# Reading a nanobody interface on adenosylmethionine decarboxylase

The target is a bacterial adenosylmethionine decarboxylase, and the binder is a nanobody. Nothing here is measured in a laboratory: both the structures and the verdict on each mutation come from a computer model.

Target sequence: MREKCRVETRRRQVVVRHLAAKLMGCPPTLLNDPDAVSSVLDRVTEVVQMTFLERVSHRFSPQGVSVVYLLAESHIAVHTWPECGMVDIEIVTCNPESDVMAGLQEAMRLFSASECDHRVWVFTHDY

Starting nanobody: QVQLQESGGGLVQAGGSLRLSCAASGSTGPFSIMGWYRQAPGKQRELVAHSFLNGKTRYADSVKGRFTISRDNAKNTVYLQMNSLKPEDTAVYYCNAVYYSRTSGFTDYWGQGTQVTVSS

Predicted complex (target, then binder):
């Protein structure tokens, strides 16, 4: 259990928030560049107030990029489809200070997305 | 150093129009994103509009159909045409520009803000 994920309450509790989104209408230029995608994730990580640990990235042939950030509070993952201007993003956090919707808005801004479809789930475990 | 210079704010009656301009100076450009934000007293800064390098735009719901963003990449300048102004549009309007480089990633630049006051 990560220290930042423990909320000090009378009841011990872990709360994990998941955001999944599909960004649409994104110009393809950044989507096929692993460095640009990582730069977006740097900014999203800052916005959601999470702490960077490690990253893994891969550029597919003929195009498309996946980047995953391992964070102290869980992770952020991005997968791109330059051919249809689509980005799949997932933000998972146990930090109650993480505003996952603000993270989504920053990703939309930097990827120049015109629309998105998203879902949020919250799982709670008492112990 | 990049500097953003805003102009065009002022006092206007409800139903009126204003046109804001923001010119970027310095050695950087073209910017991947140029846009406008606004902040009313006691409220958080909010998005008004983005203009993306590929010509696409995005607007806050509260201004759609009334405001139009445009940009001139040759002059590193962004404009906001504000029509059918309402008292609720009263705020300080801030210009924003975003530059991307492989070395430094994304960098935001902000103007000093220009006051727009819409009287009833």
């Amino acid at each position: 259990m990560r220290e930042k994920c423990r909320v000090e309450t009378r009841r011990r509790q872990v709360v994990v928030r998941h955001l999944a989104a599909k960004l649409m209408g994104c110009p393809p230029t950044l989507l096929n560049d692993p460095d640009a995608v990582s730069s977006v994730l740097d900014r999203v990580t800052e916005v959601v107030q999470m702490t960077f640990l490690e990253r893994v990235s891969h550029r597919f042939s003929p195009q498309g990029v996946s980047v995953v950030y391992l964070l102290a509070e869980s992770h952020i993952a991005v997968h791109t489809w330059p051919e249809c201007g689509m980005v799949d993003i997932e933000i998972v956090t146990c930090n109650p200070e993480s505003d996952v919707m603000a993270g989504l808005q920053e990703a939309m801004r930097l990827f120049s997305a015109s629309e998105c479809d998203h879902r949020v789930w919250v799982f709670t475990h008492d112990y | 150093q990049v500097q953003l210079q805003e102009s065009g704010g002022g006092l206007v009656q409800a139903g009126g129009s204003l046109r804001l301009s923001c010119a970027a100076s310095g050695s950087t450009g073209p910017f991947s994103i140029m846009g406008w934000y606004r902040q009313a007293p006691g409220k958080q800064r909010e998005l008004v509009a983005h203009s993306f390098l590929n010509g696409k735009t995005r607007y806050a719901d509260s201004v759609k159909g009334r405001f139009t963003i445009s940009r001139d990449n040759a002059k590193n300048t962004v404009y906001l045409q504000m029509n059918s102004l309402k008292p609720e549009d009263t705020a300080v309007y801030y210009c924003n520009a975003v530059y991307y480089s492989r070395t430094s990633g994304f960098t935001d630049y902000w103007g000093q803000g220009t006051q727009v006051t819409v009287s009833s």

Residues are numbered sequentially along each chain, not by an antibody scheme. Every mutation is in the binder.

The starting design sits across two target helices and their neighbouring loops. In its CDR3, Phe106 lies against target Leu30, Ser39, Val40 and Leu110, and Tyr100 rests on target Ala36. Binder Arg102 pairs with target Asp33 and Asp35, while binder Asp108 pairs with target Arg43 and Arg109, close to the like charge of target Glu106.

From CDR1, Ile33 touches target Arg109 and Leu110. From CDR2, His50, Phe52, Asn54 and Arg58 meet target Arg109, Ser112, Pro27 and Gln105, respectively. Each candidate is compared with the working design, the best so far.

## Candidate 1

What happens when p.Phe52Asp replaces a CDR2 ring with a small acid?

Result: Predicted affinity is essentially unchanged, and Phe52 stays. Packing against target Ser112 becomes a hydrogen bond. Binder Lys56 gains contacts with target Pro27 and Ser114, while binder Asn54 and Arg58 lose theirs with Pro27 and Gln105. These exchanges may cancel.

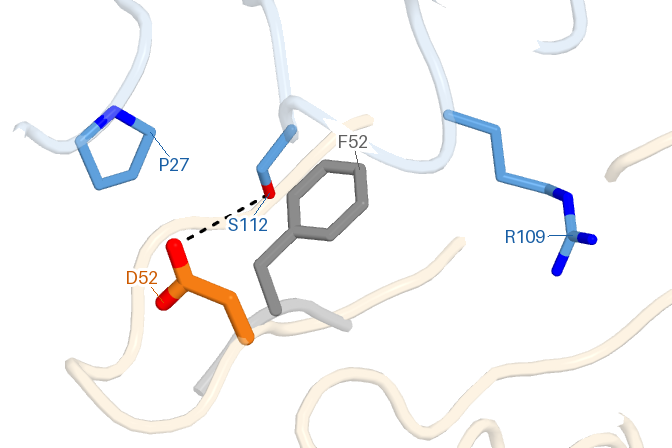
The p.Phe52Asp site, with the old side chain gray, the new one orange, and target Pro27, Arg109 and Ser112 blue. In every panel, a dashed line is a polar contact in that particular model; the text goes by what most predictions agree on, which may be fewer bonds.

## Candidate 2

How does CDR3 respond to p.Tyr100Glu, p.Phe106Gly and p.Asp108His together?

Result: Predicted affinity decreases sharply, and the candidate is dropped. The model cannot place it reliably. Two rings that covered the target and the acid that paired with its arginines disappear at once, so no single loss can be blamed.

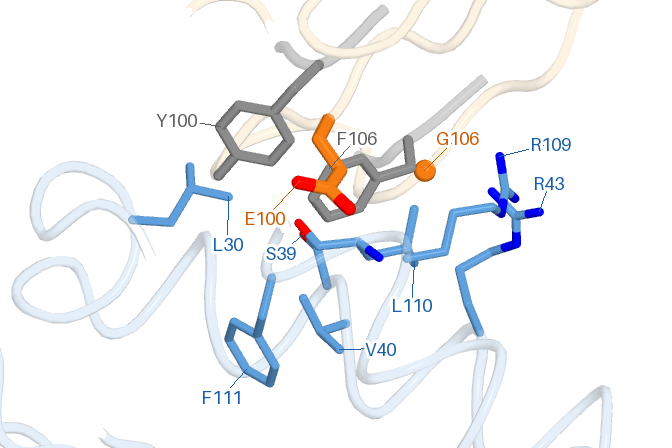
Mutations p.Tyr100Glu and p.Phe106Gly, overlaid on the earlier pose, with target residues including Leu30, Val40, Arg43 and Leu110.

## Candidate 3

What comes of p.His50Asn and p.Lys56Asn in CDR2, with p.Tyr99Leu in CDR3?

Result: The trio is predicted to strengthen binding, and all three enter the working design. Asn50 only grazes target Arg109, where histidine packed. Position 56 still just brushes target Gly25, position 99 has no lasting contact either way, and binder Arg58 loses its hydrogen bond to target Gln105. These contacts do not explain the gain.

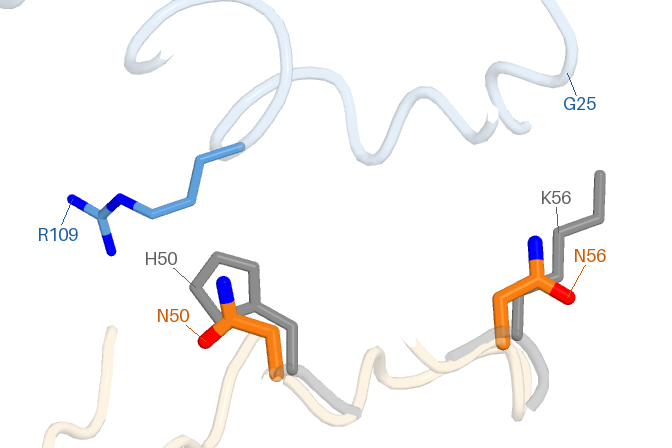
Mutations p.Lys56Asn and p.His50Asn, with target Gly25 and Arg109.

## Candidate 4

What if p.Asn54Ser and p.Arg58Gly in CDR2 accompany p.Tyr100Phe in CDR3?

Result: This candidate is much less likely to bind, by the model, and is set aside. No dependable pose emerges. Asn54 lay against target Pro27, Arg58 made only glancing contacts, and Tyr100 hydrogen-bonded to the backbone of target Ala36. Phenylalanine lacks tyrosine's hydroxyl, but the CDR2 changes could matter as much.

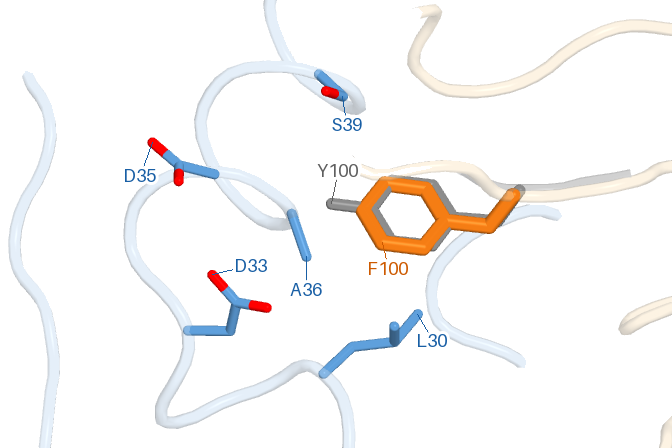
The p.Tyr100Phe site, with target Leu30, Asp33, Asp35, Ala36 and Ser39.

## Candidate 5

What does p.Arg102Tyr do by trading a CDR3 charge for a ring?

Result: It is predicted to weaken binding, so Arg102 remains. Arginine forms salt bridges with target Asp33 and Asp35, whereas tyrosine merely rests against Asp35. This acidic patch seems to prefer an opposite charge.

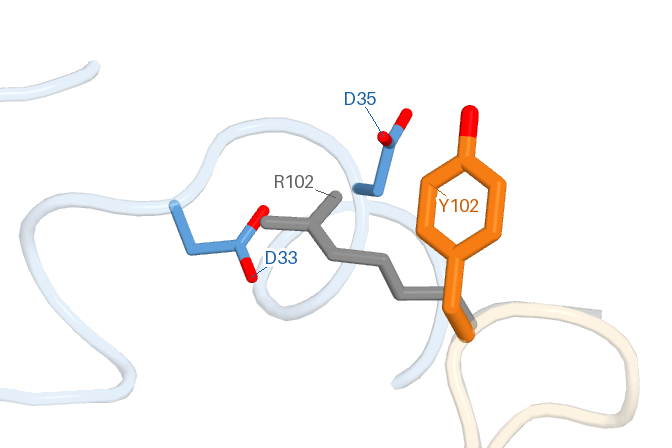
The p.Arg102Tyr site, with target Asp33 and Asp35.

## Candidate 6

How does the design fare when p.Ile33Val trims one carbon from CDR1?

Result: Predicted affinity increases, and Val33 joins the working design. Valine keeps isoleucine's contact with target Arg109 but gives up Leu110, while binder Phe52 now also reaches Arg109. The smaller side chain may let its neighbours settle more closely.

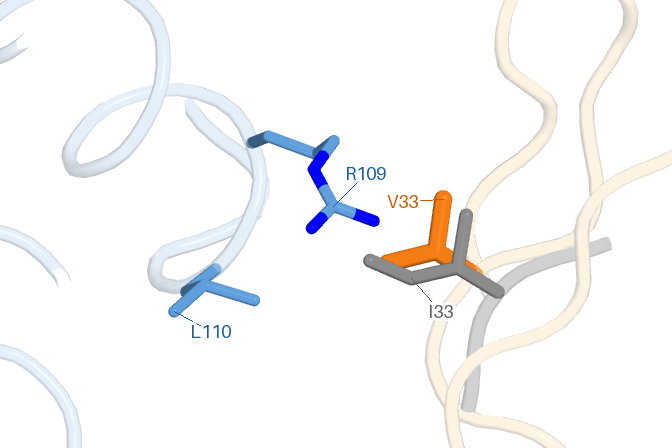
The p.Ile33Val site, with target Arg109 and Leu110.

## Candidate 7

What is the effect of adding a hydroxyl in CDR2 with p.Phe52Tyr?

Result: The candidate is less likely to bind, by the model, and is not kept. Both rings lie against target Arg109 and Ser112, so the contacts offer no clear reason for the decline.

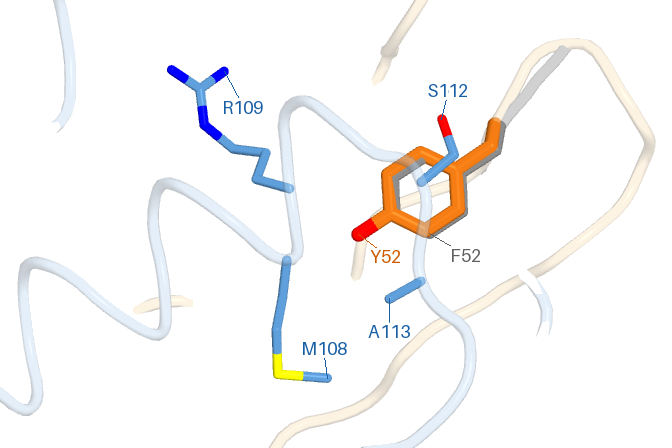
The p.Phe52Tyr site, with target Met108, Arg109, Ser112 and Ala113.

## Candidate 8

And what about a larger ring there, with p.Phe52Trp?

Result: Predicted affinity holds about level, leaving Phe52 in place. Tryptophan keeps both packing partners and adds a hydrogen bond to the backbone of target Arg109. However, binder Val33, Asn56 and Arg58 lose contacts with target Arg109, Gly25 and Met108, respectively, which may offset the new bond.

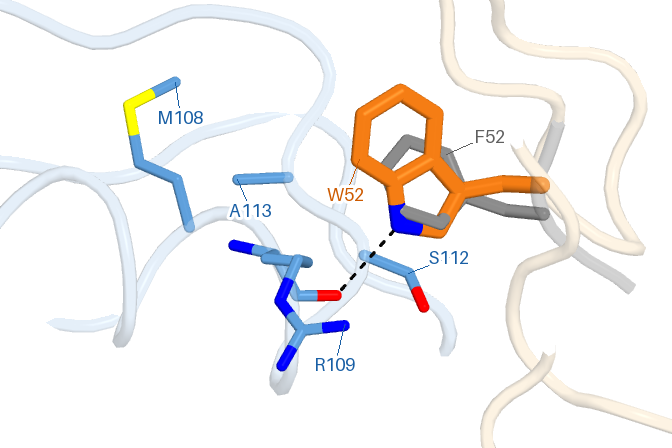
The p.Phe52Trp site, with target Met108, Arg109, Ser112 and Ala113.

## Candidate 9

Where do p.Asn56His in CDR2 and p.Tyr100Arg and p.Asp108Gly in CDR3 lead?

Result: Together they are predicted to weaken binding greatly, and none is kept. The pose becomes uncertain. Asn56 had hydrogen-bonded to the backbone of target Gly25, Tyr100 had covered target Leu30 and Ala36, and Asp108 had bridged target Arg43 and Arg109. Any of these losses could contribute.

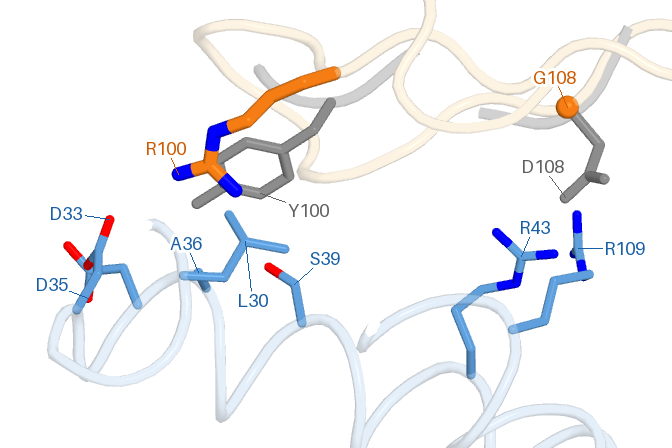
Mutations p.Tyr100Arg and p.Asp108Gly, overlaid on the earlier pose, with target residues including Leu30, Ala36, Arg43 and Arg109.

## Candidate 10

What follows from p.Tyr100Ile, p.Phe106Ser and p.Thr107Arg, all in CDR3?

Result: Predicted affinity decreases steeply, so the working design stands. The model finds no convincing placement. Both rings around target Leu30 are gone, and a positive charge replaces a threonine that skimmed target Arg43. Lost packing and repulsion are both plausible, but cannot be separated here.

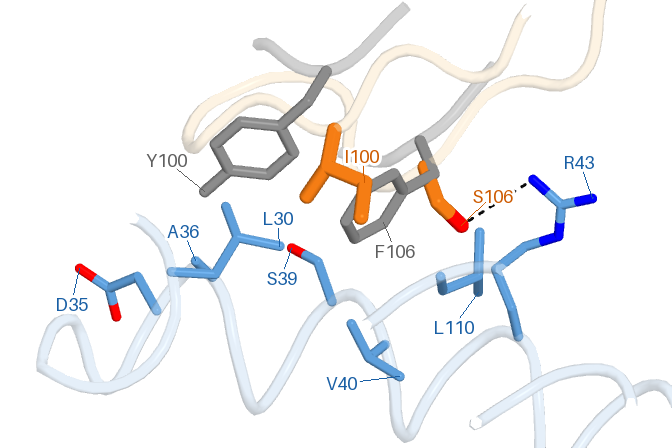
Mutations p.Phe106Ser and p.Tyr100Ile, with target residues including Leu30, Ala36, Val40, Arg43 and Leu110.

## Candidate 11

How does a longer, polar side chain do in CDR1, with p.Val33Gln?

Result: Binding is predicted to weaken, and Val33 stays. Glutamine retains the packing against target Arg109 and even adds a hydrogen bond to its backbone. Since valine also outperforms isoleucine, compactness may matter more here than an extra bond.

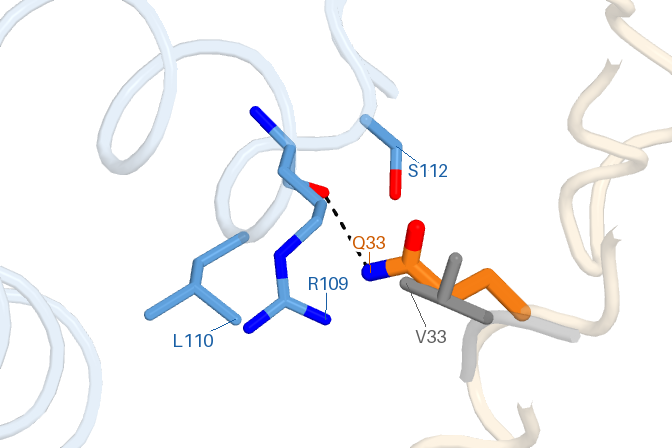
The p.Val33Gln site, with target Arg109, Leu110 and Ser112.

## Candidate 12

What does p.Tyr100Glu do in CDR3 on its own?

Result: The candidate is far less likely to bind, by the model, and is discarded. This one change leaves no trustworthy pose. Tyrosine covered the nonpolar target residues Leu30 and Ala36. Glutamate probably suits them poorly, and it would bring negative charge near target Asp33 and Asp35.

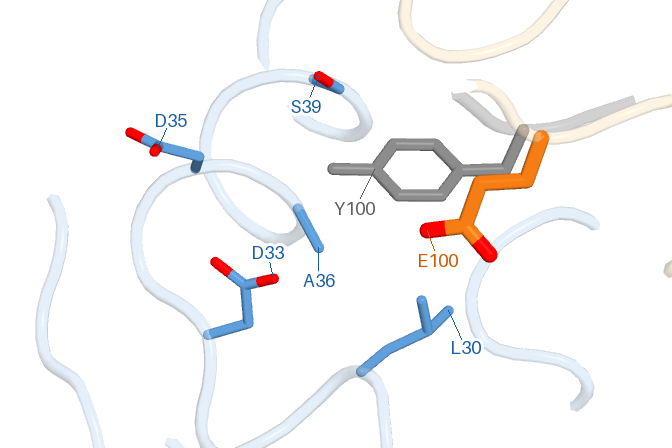
The p.Tyr100Glu site, with target Leu30, Asp33, Asp35, Ala36 and Ser39.

## Candidate 13

What happens when p.Phe52Asn in CDR2 joins p.Arg102Lys and p.Gly105Ser in CDR3?

Result: Predicted affinity decreases, and the set is left behind. Lys102 preserves both salt bridges, and Ser105 adds a hydrogen bond to target Ser39. Asn52 touches target Pro27 and Ser112 and bonds to the latter's backbone, but leaves target Arg109, as do binder Val33 and Asn96. Thinner coverage of Arg109 may outweigh the new bonds, though no mutation is isolated.

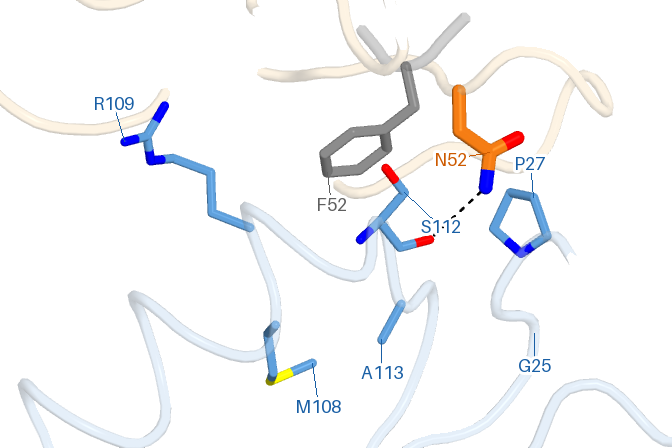
The p.Phe52Asn site, with target residues including Pro27, Arg109 and Ser112.

## Candidate 14

How do p.Phe52Glu and p.Asn54Ile in CDR2 combine with p.Arg102Tyr in CDR3?

Result: A large decrease in affinity is predicted, and none carries forward. The model cannot settle on a pose. Tyr102 was already unfavourable alone in an earlier design, and replacing the residues that met target Pro27, Arg109 and Ser112 may compound the loss of its salt bridges.

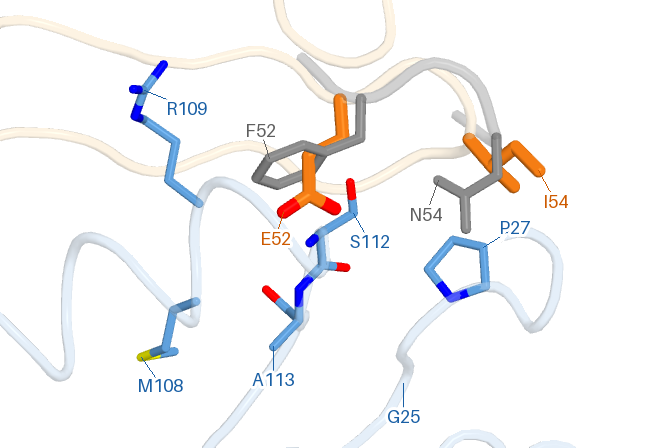
Mutations p.Phe52Glu and p.Asn54Ile, with target residues including Pro27, Arg109 and Ser112.

## Candidate 15

What changes when p.Ser32His puts a ring into CDR1?

Result: This candidate is more likely to bind, by the model, and becomes the working design. Serine only brushed target Ser112. Histidine reaches target Leu30 and Leu110 and hydrogen-bonds to the Leu110 backbone, apparently serving both nonpolar and polar partners. The gain comes even though binder Tyr100 loses its hydrogen bond to target Ala36.

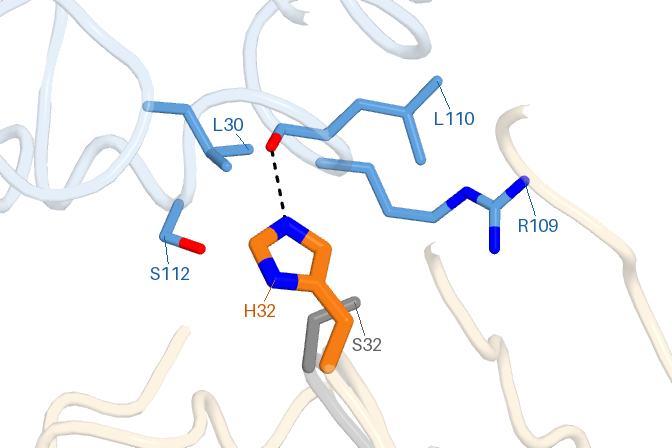
The p.Ser32His site, with target Leu30, Arg109, Leu110 and Ser112.

## Candidate 16

How does p.Phe106Leu fare, exchanging one hydrophobic CDR3 residue for another?

Result: Predicted affinity decreases greatly, so Phe106 is retained. Leucine still touches target Ser39, Val40 and Leu110, keeps the backbone hydrogen bond to Arg43 and adds one to Ser39. It no longer packs against Leu30 or Arg43, which suggests that the site needs the ring's breadth.

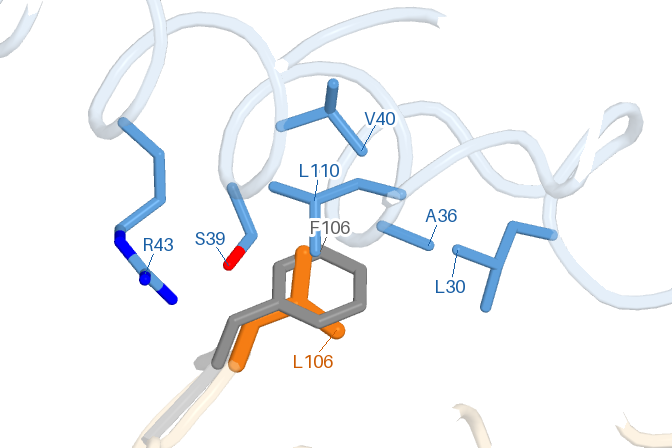
The p.Phe106Leu site, with target residues including Leu30, Ser39, Val40, Arg43 and Leu110.

## Candidate 17

What does p.Asn96Tyr do at the base of CDR3?

Result: It is predicted to weaken binding severely, and Asn96 remains. Asparagine hydrogen-bonds to target Arg109, while tyrosine only leans against it. The lost bond and the added bulk could both disturb the fit around this arginine.

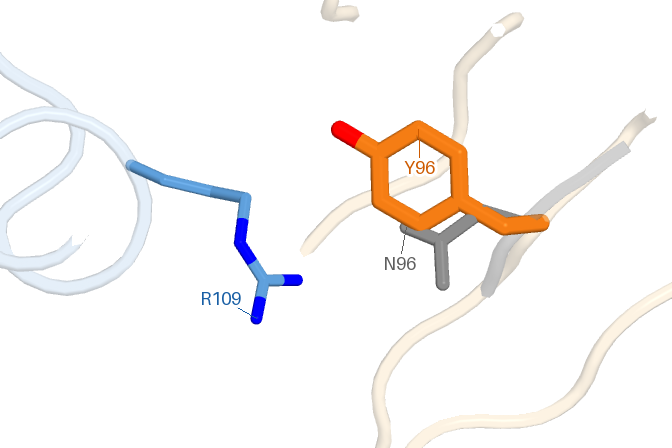
The p.Asn96Tyr site, with target Arg109.

## Candidate 18

What if p.Phe106Glu places an acid in CDR3?

Result: By the model, binding becomes much less likely, and the mutation is not adopted. No reliable pose is found. Although target Arg43 is nearby, glutamate is probably a poor substitute for a ring lying among target Leu30, Val40 and Leu110.

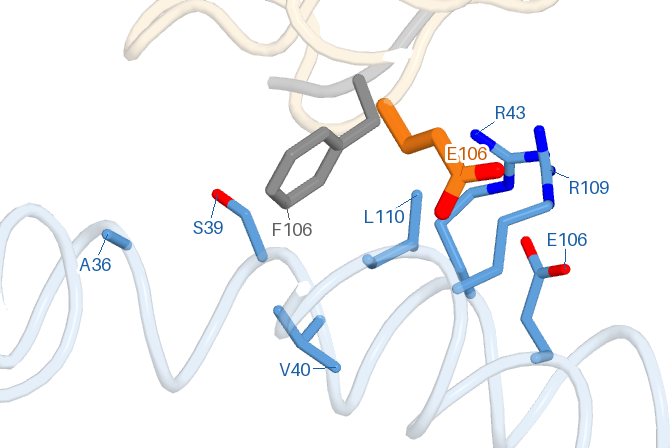
The p.Phe106Glu site, overlaid on the earlier pose, with target residues including Val40, Arg43, Glu106 and Leu110.

## The final design

The best design is candidate 15, carrying p.Ser32His, p.Ile33Val, p.His50Asn, p.Lys56Asn and p.Tyr99Leu. Its predicted affinity is far higher than that of the starting design, and the model is confident of its interface.

Final nanobody: QVQLQESGGGLVQAGGSLRLSCAASGSTGPFHVMGWYRQAPGKQRELVANSFLNGNTRYADSVKGRFTISRDNAKNTVYLQMNSLKPEDTAVYYCNAVLYSRTSGFTDYWGQGTQVTVSS

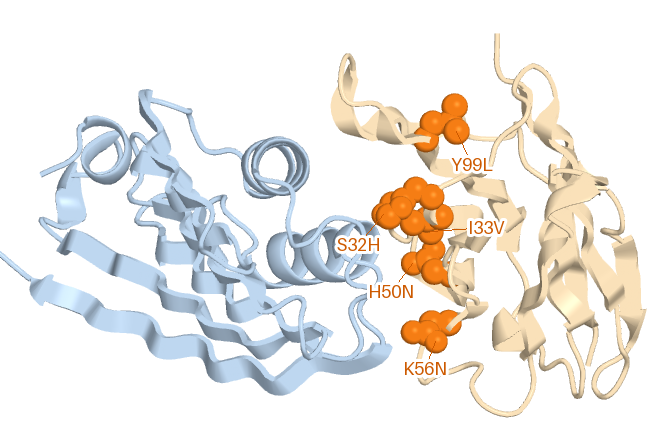
The whole final complex, with the target pale blue, the binder pale orange, and side chains that differ from the start as orange spheres.

## What this target wants

The predictions favor rings over the target's nonpolar patch of Leu30, Ala36, Val40 and Leu110: binder Phe106 and Tyr100, joined by His32 with its hydrogen bond to the target backbone. Around that patch they favor matched charges, with binder Arg102 facing target Asp33 and Asp35. Binder Asp108 faces target Arg43 and Arg109, although it is never changed alone.

Near target Arg109, the model prefers a compact Val33 and a small, hydrogen-bonding Asn96 in the binder. Position 52 is more forgiving, but nothing tried improves on phenylalanine.

The predictions argue against acids at binder positions 100 and 106, a smaller side chain at 106, and tyrosine at 52, 96 or 102. They also caution against chasing hydrogen bonds at the expense of fit, since several candidates gain one without any rise in predicted affinity.